# Designing a minibinder for the phage PhiH1 repressor

Charged and polar side chains are well served by water, so a binder that covers them must offer good partners in exchange. That is the problem posed by this site on the phage PhiH1 repressor protein, from Halobacteria, where arginine, lysine and asparagine lie among prolines and a tryptophan. Every structure and outcome here comes from computation, not from an experiment.

Target sequence: MSDRPNPEDMYREVDWMKPSDYPLLQELDKYDGWHTPKNLSLNLPNTRNWLGQRCRKLEEHDLVERHEGEPGYRITDRGRAFLAGELDPADLQESDDTDDDETDA

Starting binder, a 77-residue minibinder: SKKAVKAIANAISEYEAKHDIDDDDIFNKAQAKIVRKTGKKYGLTDKQSDIITEGFNTKEDPSYPSVIAAVLKEILA

Modelled complex:
């Protein structure tokens, strides 16, 4: 608990995480509903391409979920827990890596 | 080439201004074609143009010109 980095700085401790992921999750948390990378790029200093890739990566780690059949994402309860400082680096690096198992090198 | 950077970025922005495409798979396919078409005018191969397009997905830079310039510096150096 006392060694847990702030969620804004978590990217320093989690290899797959990027600095823009925290502002992205904050933007998704501002309004309940589905967000597209195009619409997110109107409010974040990133291209829609980059935001789309980050949404997919965050989905792989269950921090966001993708809409069935339509282009859209929304934050999950786990994503909200991340923003609230309730996740450790170990929770993020290990919780979803089993399917990829080639990420340690 | 600063001229290539500007031309590619402008072509993408003009396409996006004229088309309201929310589906990223559709947008990314159109974007790749635009980069190839415009890149040929400045001597880029399809392979080099595709590296630029992939840069949009891998670089955190805030804008199309900055991503394109970064990729071109890498592939033309």
């Amino acid at each position: 608990m006392s060694d847990r980095p702030n969620p804004e700085d978590m990217y320093r401790e989690v290899d797959w995480m990027k600095p823009s992921d925290y502002p992205l999750l904050q933007e998704l948390d501002k309004y309940d509903g589905w967000h597209t990378p195009k619409n997110l790029s109107l409010n974040l200093p990133n291209t829609r391409n980059w935001l789309g890739q980050r949404c997919r990566k965050l989905e792989e780690h269950d921090l966001v979920e993708r809409h069935e059949g339509e282009p859209g994402y929304r934050i999950t309860d786990r994503g909200r827990a991340f923003l609230a400082g309730e996740l450790d680096p170990a929770d993020l690096q290990e919780s979803d890596d089993t399917d990829d198992d080639e990420t340690d090198a | 080439s600063k001229k290539a950077v500007k031309a590619i970025a402008n072509a993408i922005s003009e396409y996006e201004a004229k088309h309201d495409i929310d589906d990223d798979d559709i947008f990314n396919k159109a974007q790749a074609k635009i980069v190839r078409k415009t890149g040929k005018k400045y001597g880029l191969t399809d392979k080099q143009s595709d590296i630029i397009t992939e840069g949009f997905n891998t670089k955190e830079d805030p804008s199309y010109p900055s991503v394109i310039a970064a990729v071109l510096k890498e592939i033309l150096a």

Each round mutates the best design so far, and its mutations carry forward only if the prediction improves.

## 1. I21L and F27H

Q: The binder's loop residue I21 has a backbone hydrogen bond with target R48, and its F27, in helix 2, rests against the same arginine. I21L with F27H would impair predicted recognition. True?

A: True, predicted recognition is impaired, and no reliable binding pose emerges. Leucine can offer the same backbone bond, so the smaller, more polar histidine is a natural suspect, but the pair cannot be separated.

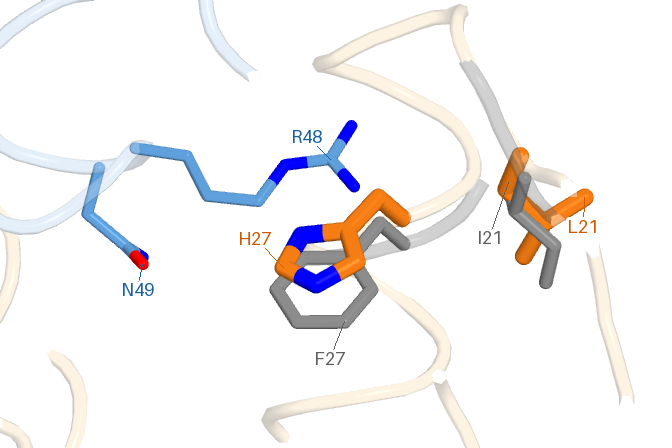
I21L and F27H near target R48 and N49, with old side chains gray, new ones orange and target residues blue. Here and below, any dashes link polar atoms that lie close in one sampled model; the text goes by what most predictions agree on, which may be fewer bonds.

## 2. E16W and D20Q

Q: Binder E16, in helix 1, forms a salt bridge with target R48, and loop residue D20 forms one with target K38. Would E16W with D20Q lose grip?

A: Yes, its predicted grip loosens, leaving its placement uncertain. Both replacements are neutral, so the likely cost is lost charge pairing.

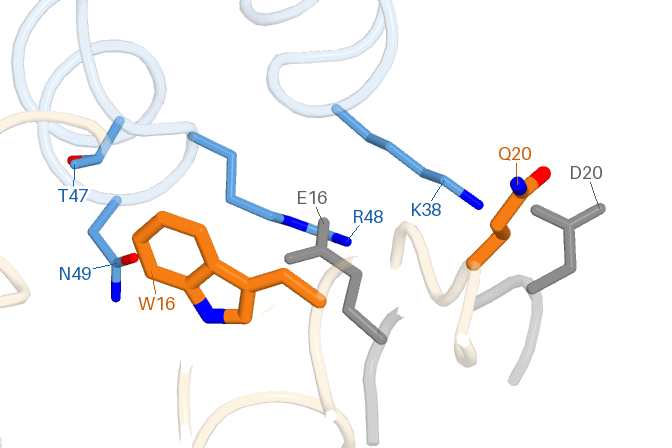
E16W and D20Q laid onto the earlier pose, near target K38 and R48.

## 3. I21L and D23H

Q: Binder I21 bonds to target R48 through its backbone, while D23, in the same loop, grazes target R48 and P71. Would I21L with D23H be a step backward?

A: Yes, modelled binding worsens, with no dependable pose. Removing an acid near an arginine may hurt, though I21L, shared with round 1, could also be responsible.

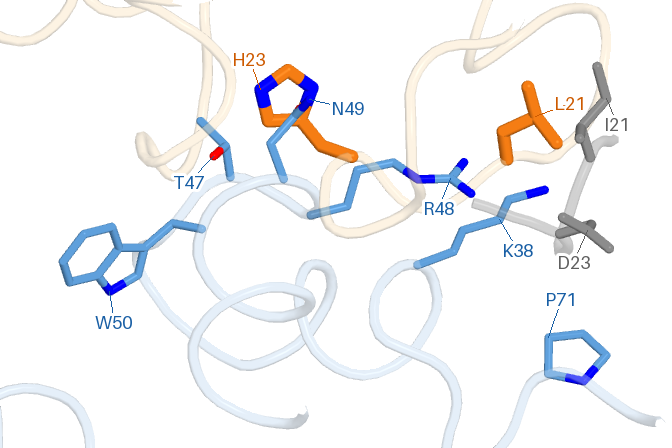
I21L and D23H overlaid on the earlier pose, near target R48 and P71.

## 4. F56V

Q: Binder F56, in helix 3, lies against target N49 and shares a backbone-to-backbone hydrogen bond with target W50. F56V would impair predicted recognition. True?

A: True, the prediction is worse and the docking unclear. Valine is smaller and less suited to a helix, so it may both uncover N49 and disturb the backbone that meets W50.

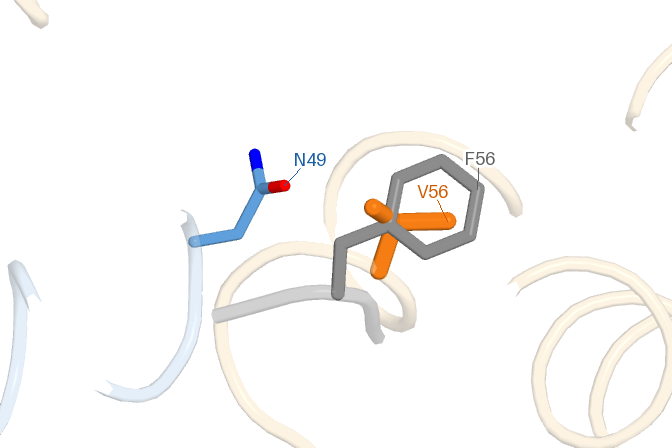
F56V beside target N49.

## 5. Q31M and P62V

Q: Binder Q31, in helix 2, hydrogen-bonds to target N49, and loop residue P62 brushes target P45, N46 and T47. Would Q31M with P62V lose grip?

A: Yes, the expected grip loosens and no clear pose is found. Methionine lacks the amide that partners N49, and valine relaxes proline's hold on the loop. Either could matter.

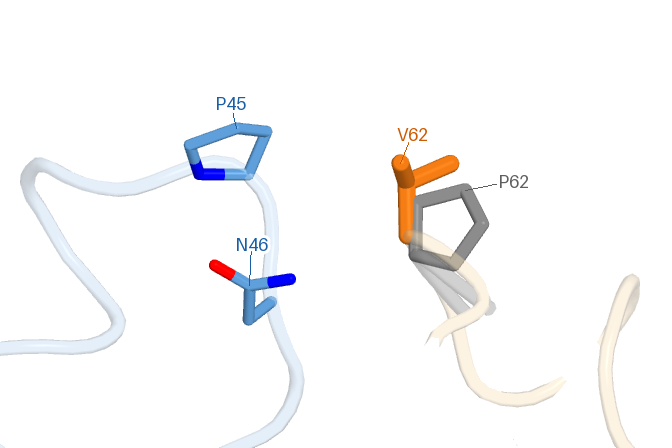
P62V near target P45 and N46.

## 6. F27L

Q: The ring of binder F27 sits against target R48. Would F27L be a step backward?

A: Yes, predicted binding worsens, and the binder cannot be placed reliably. Leucine is still hydrophobic, which suggests that the arginine prefers a broad aromatic face, perhaps for a cation–π interaction.

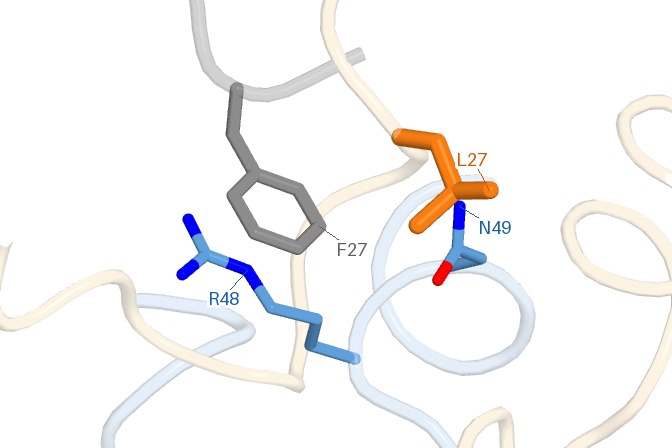
F27L laid onto the earlier pose, near target R48 and N49.

## 7. E16K

Q: Binder E16 pairs its negative charge with target R48. E16K would impair predicted recognition. True?

A: True, computed recognition suffers and the pose is unresolved. Lysine presumably replaces attraction with repulsion, consistent with the loss of this acid in round 2.

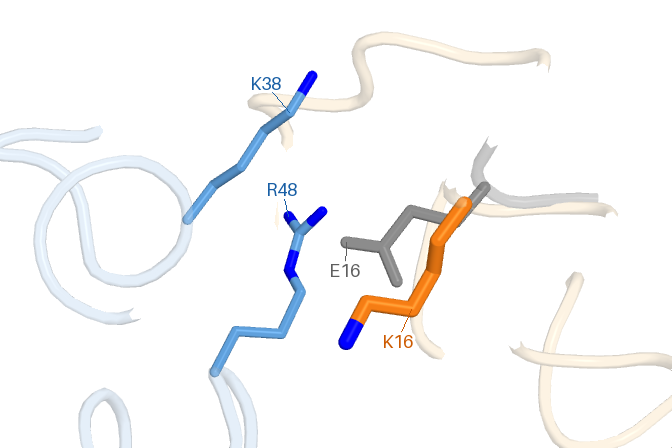
E16K overlaid on the earlier pose, near target K38 and R48.

## 8. D23T and D25E

Q: Binder D23 lightly contacts target R48 and P71, and D25, in helix 2, forms a salt bridge with target R56. Would D23T with D25E lose grip?

A: Yes, its modelled grip loosens, without a trustworthy pose. Glutamate keeps the charge but extends it, possibly too far for R56. Losing aspartate at 23 is an equally plausible cause.

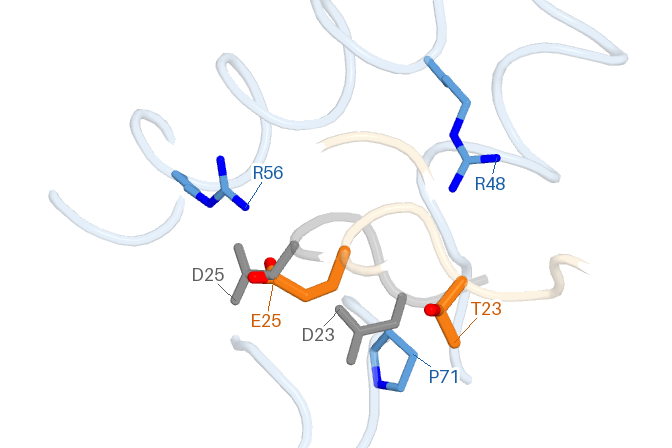
D23T and D25E laid onto the earlier pose, near target R48, R56 and P71.

## 9. N57I and S63T

Q: Binder N57, in helix 3, leans on target Q53, and loop residue S63 skims target T47. Would N57I with S63T be a step backward?

A: No, it is a predicted step forward, and both mutations join the best design so far. I57 contacts target N49 as well as Q53, while T63 still only skims T47. Binder Y64 loses its hydrogen bond to N49. The added nonpolar contact may outweigh that loss, although neither mutation is tested alone.

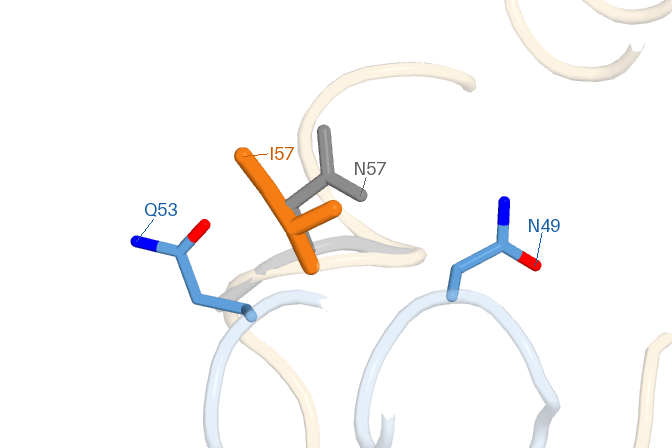
N57I beside target N49 and Q53.

## 10. N28M and V67E

Q: Binder N28, in helix 2, hydrogen-bonds to target N49, and V67, in helix 4, just reaches target T47. N28M with V67E would impair predicted recognition. True?

A: True, predicted recognition is greatly impaired, and no credible pose remains. Methionine probably deprives N49 of a polar partner, while the new charge at 67 may also disturb the binder's own packing.

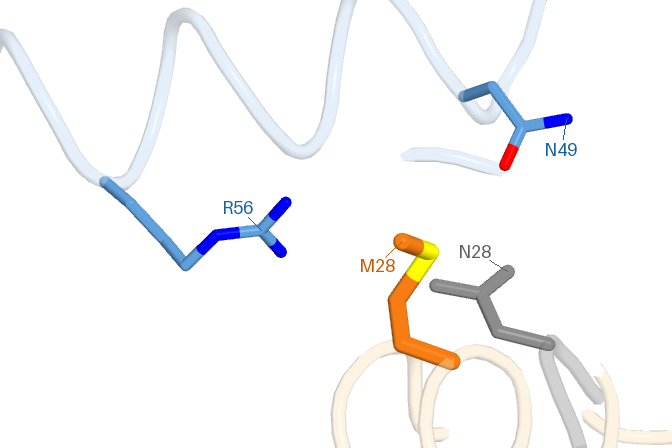
N28M near target N49 and R56.

## 11. E16R and I57M

Q: Binder E16 makes a salt bridge with target R48, and I57 nestles against target N49 and Q53. Would E16R with I57M lose grip?

A: Yes, the computed grip loosens sharply and placement becomes uncertain. As with E16K, a positive charge would face R48. That likely contributes, and leaves methionine's effect unknown.

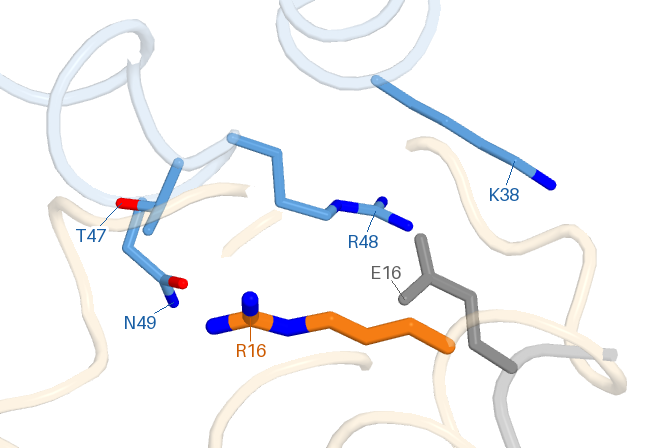
E16R overlaid on the earlier pose, near target K38 and R48.

## 12. D23Q

Q: In the best design so far, binder D23 makes only glancing contact with target P71. Would D23Q be a step backward?

A: Yes, predicted binding worsens greatly, with no settled pose. So light a contact does not explain this. Aspartate may shape the loop or supply useful negative charge, which would also fit rounds 3 and 8.

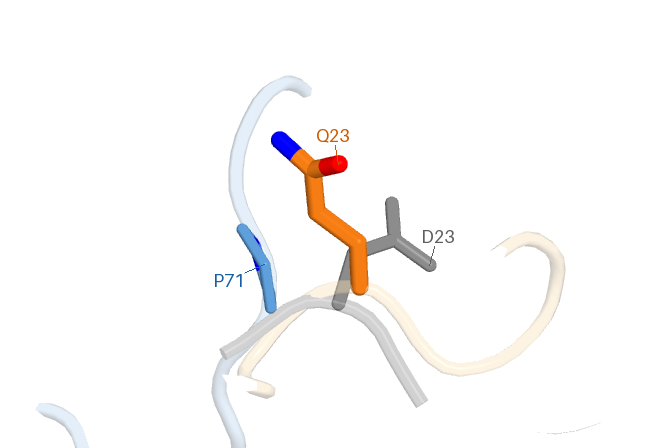
D23Q laid onto the earlier pose, beside target P71.

## 13. I57Y and T58Y

Q: In helix 3, binder I57 lies against target N49 and Q53, and T58 brushes target W50. I57Y with T58Y would impair predicted recognition. True?

A: True, modelled recognition is impaired. Y57 touches and hydrogen-bonds to N49 and has a backbone bond with Q53, binder Y64 regains its bond to N49, and Y58 still only brushes W50. These contacts do not explain the decline, though the bulky rings may be awkward to accommodate.

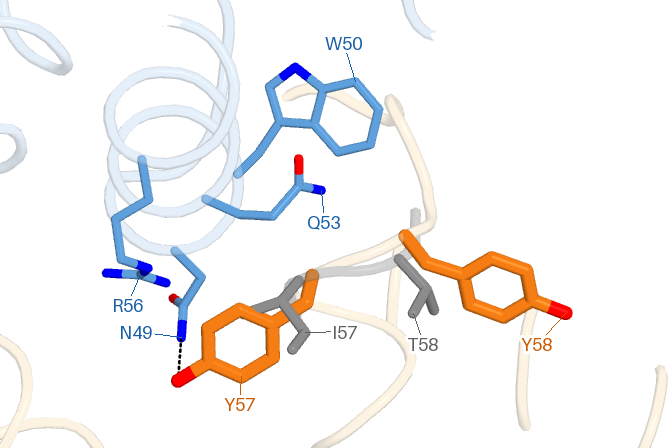
I57Y and T58Y near target N49, W50 and Q53.

## 14. I21D and F27D

Q: Binder I21 meets target R48 through a backbone hydrogen bond, and F27 meets it with a ring. Would I21D with F27D lose grip?

A: Yes, its expected grip is far looser, and no reliable pose appears. Acids near an arginine might seem attractive, but these remove hydrophobic side chains that probably support the fold and, for F27, the interface.

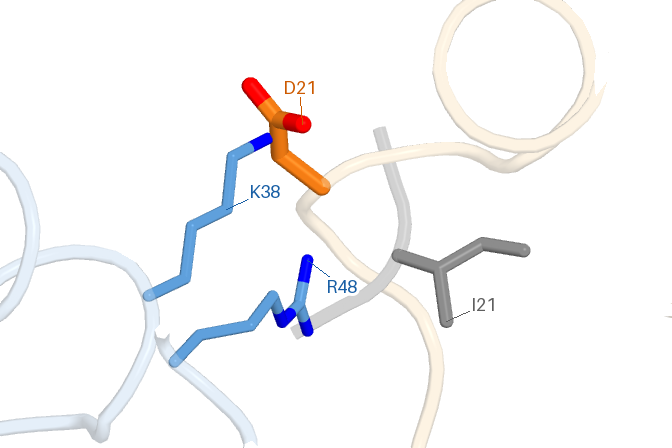
I21D overlaid on the earlier pose, near target K38 and R48.

## 15. D24E and P62K

Q: Binder D24, in helix 2, touches target P37 and forms a salt bridge with target R48, while P62 rests on target P45. Would D24E with P62K be a step backward?

A: Yes, computed binding worsens. E24 keeps the P37 contact but loses the salt bridge. K62 still meets P45, and binder I57 gains a backbone hydrogen bond with target Q53. Glutamate may be too long for this spot, or the loop may miss its proline.

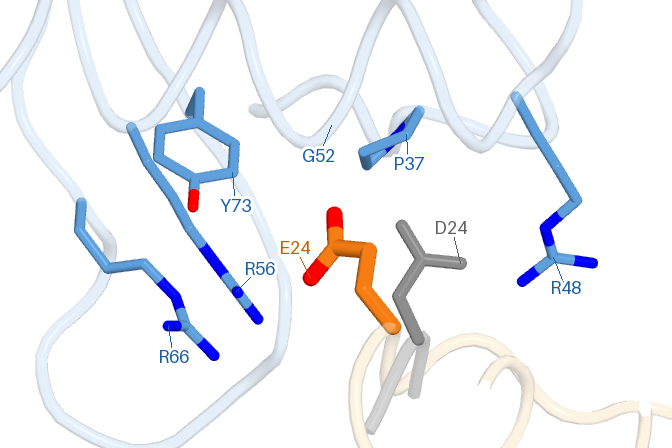
D24E near target P37, R48 and R56.

## 16. F56L and K59R

Q: Binder F56 covers target N49 and bonds backbone to backbone with target W50, which the binder's loop residue K59 grazes. F56L with K59R would impair predicted recognition. True?

A: True, the prediction is much worse and the pose unclear. Leucine suits helices, so together with F56V this hints that the ring itself matters, though K59R may share responsibility.

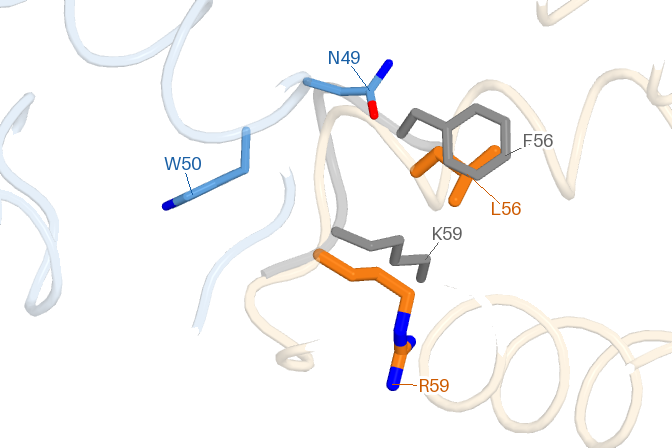
F56L and K59R near target N49 and W50.

## 17. E60P

Q: The binder's loop residue E60 hydrogen-bonds to target S20 and lies against target W50. Would the E60P variant lose grip?

A: No, its predicted grip tightens, and E60P is carried forward. P60 gives up the S20 bond, keeps the W50 contact and gains a backbone hydrogen bond with target N46. Proline probably steadies the loop while offering the tryptophan a nonpolar ring.

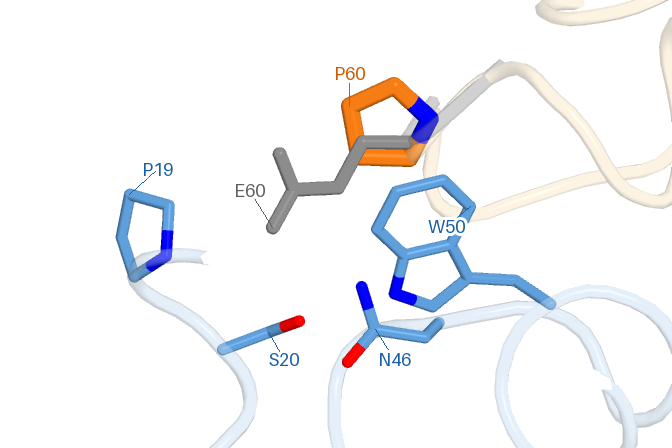
E60P near target S20, N46 and W50.

## 18. D24N and I57F

Q: Binder D24 now touches target P37 without its earlier salt bridge, and I57 contacts target N49 and Q53. Would D24N with I57F be a step backward?

A: Yes, modelled binding worsens. N24 retains P37 and adds hydrogen bonds to target R48, including its backbone, while F57 contacts the same residues as isoleucine. The contacts do not account for the loss, but round 13 also places a ring at 57 and declines.

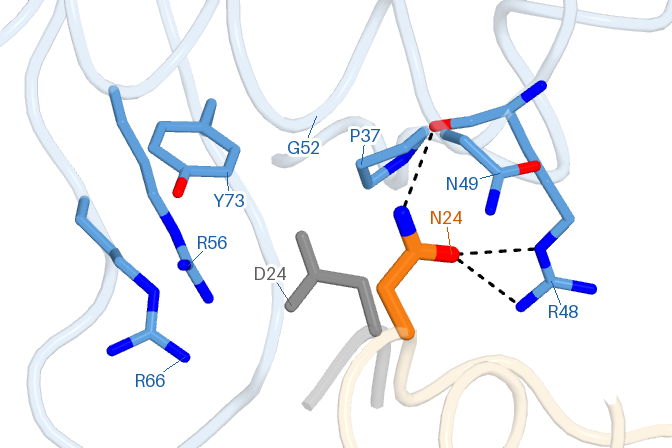
D24N near target P37, R48 and N49.

## 19. D24N and N28E

Q: In helix 2, binder D24 rests against target P37, and N28 hydrogen-bonds to target N49. D24N with N28E would impair predicted recognition. True?

A: Not true; predicted recognition improves, and both mutations are kept. N24 again touches P37 and bonds to R48 and its backbone, plausibly because an amide can donate as well as accept hydrogen bonds. E28 preserves the N49 bond and adds negative charge near a basic surface. Neither mutation earns sole credit, but the contrast with round 18 casts suspicion on I57F.

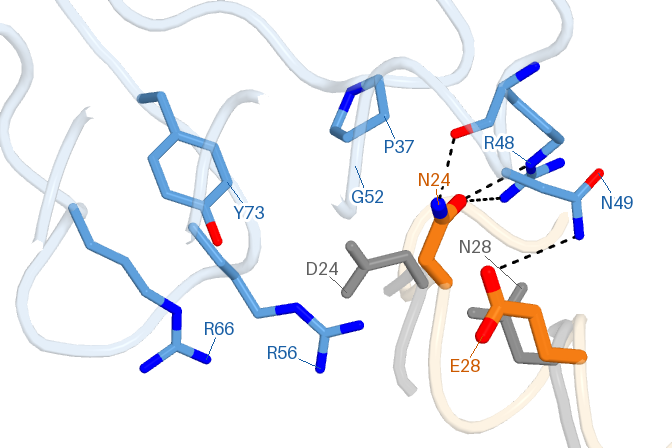
D24N and N28E near target P37, R48, N49 and R56.

## The final design

The best design overall carries D24N, N28E, N57I, E60P and S63T. It is predicted to bind far better than the start, with a confidently modelled interface.

Final sequence: SKKAVKAIANAISEYEAKHDIDDNDIFEKAQAKIVRKTGKKYGLTDKQSDIITEGFITKPDPTYPSVIAAVLKEILA

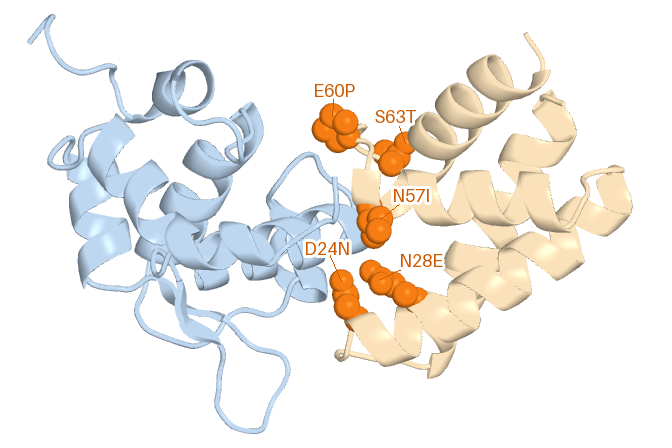
The final complex, with the target pale blue, the binder pale orange and side chains that differ from the start as orange spheres.

## What this target wants

The predictions favor surrounding target R48 with varied partners: an acid at binder 16, the backbone of 21, an amide at 24 and an aromatic ring at 27. Binder D20 and D25 pair with target K38 and R56, and D23 is worth keeping despite its modest contact with target P71.

Around target N49, they favor hydrogen-bonding side chains at binder 28 and 31, phenylalanine at 56 and a compact hydrophobic residue at 57. Binder prolines at 60 and 62 meet target W50 and P45, and Y64 rests on target T47. Of all these preferences, single mutations directly support those at 16, 23, 27, 56 and 60; the rest depend on paired changes and modelled contacts.

The predictions argue against positive charge at 16, smaller side chains at 27 or 56, replacing D23 and, more tentatively, rings at 57. Extra hydrogen bonds alone do not guarantee better predicted binding.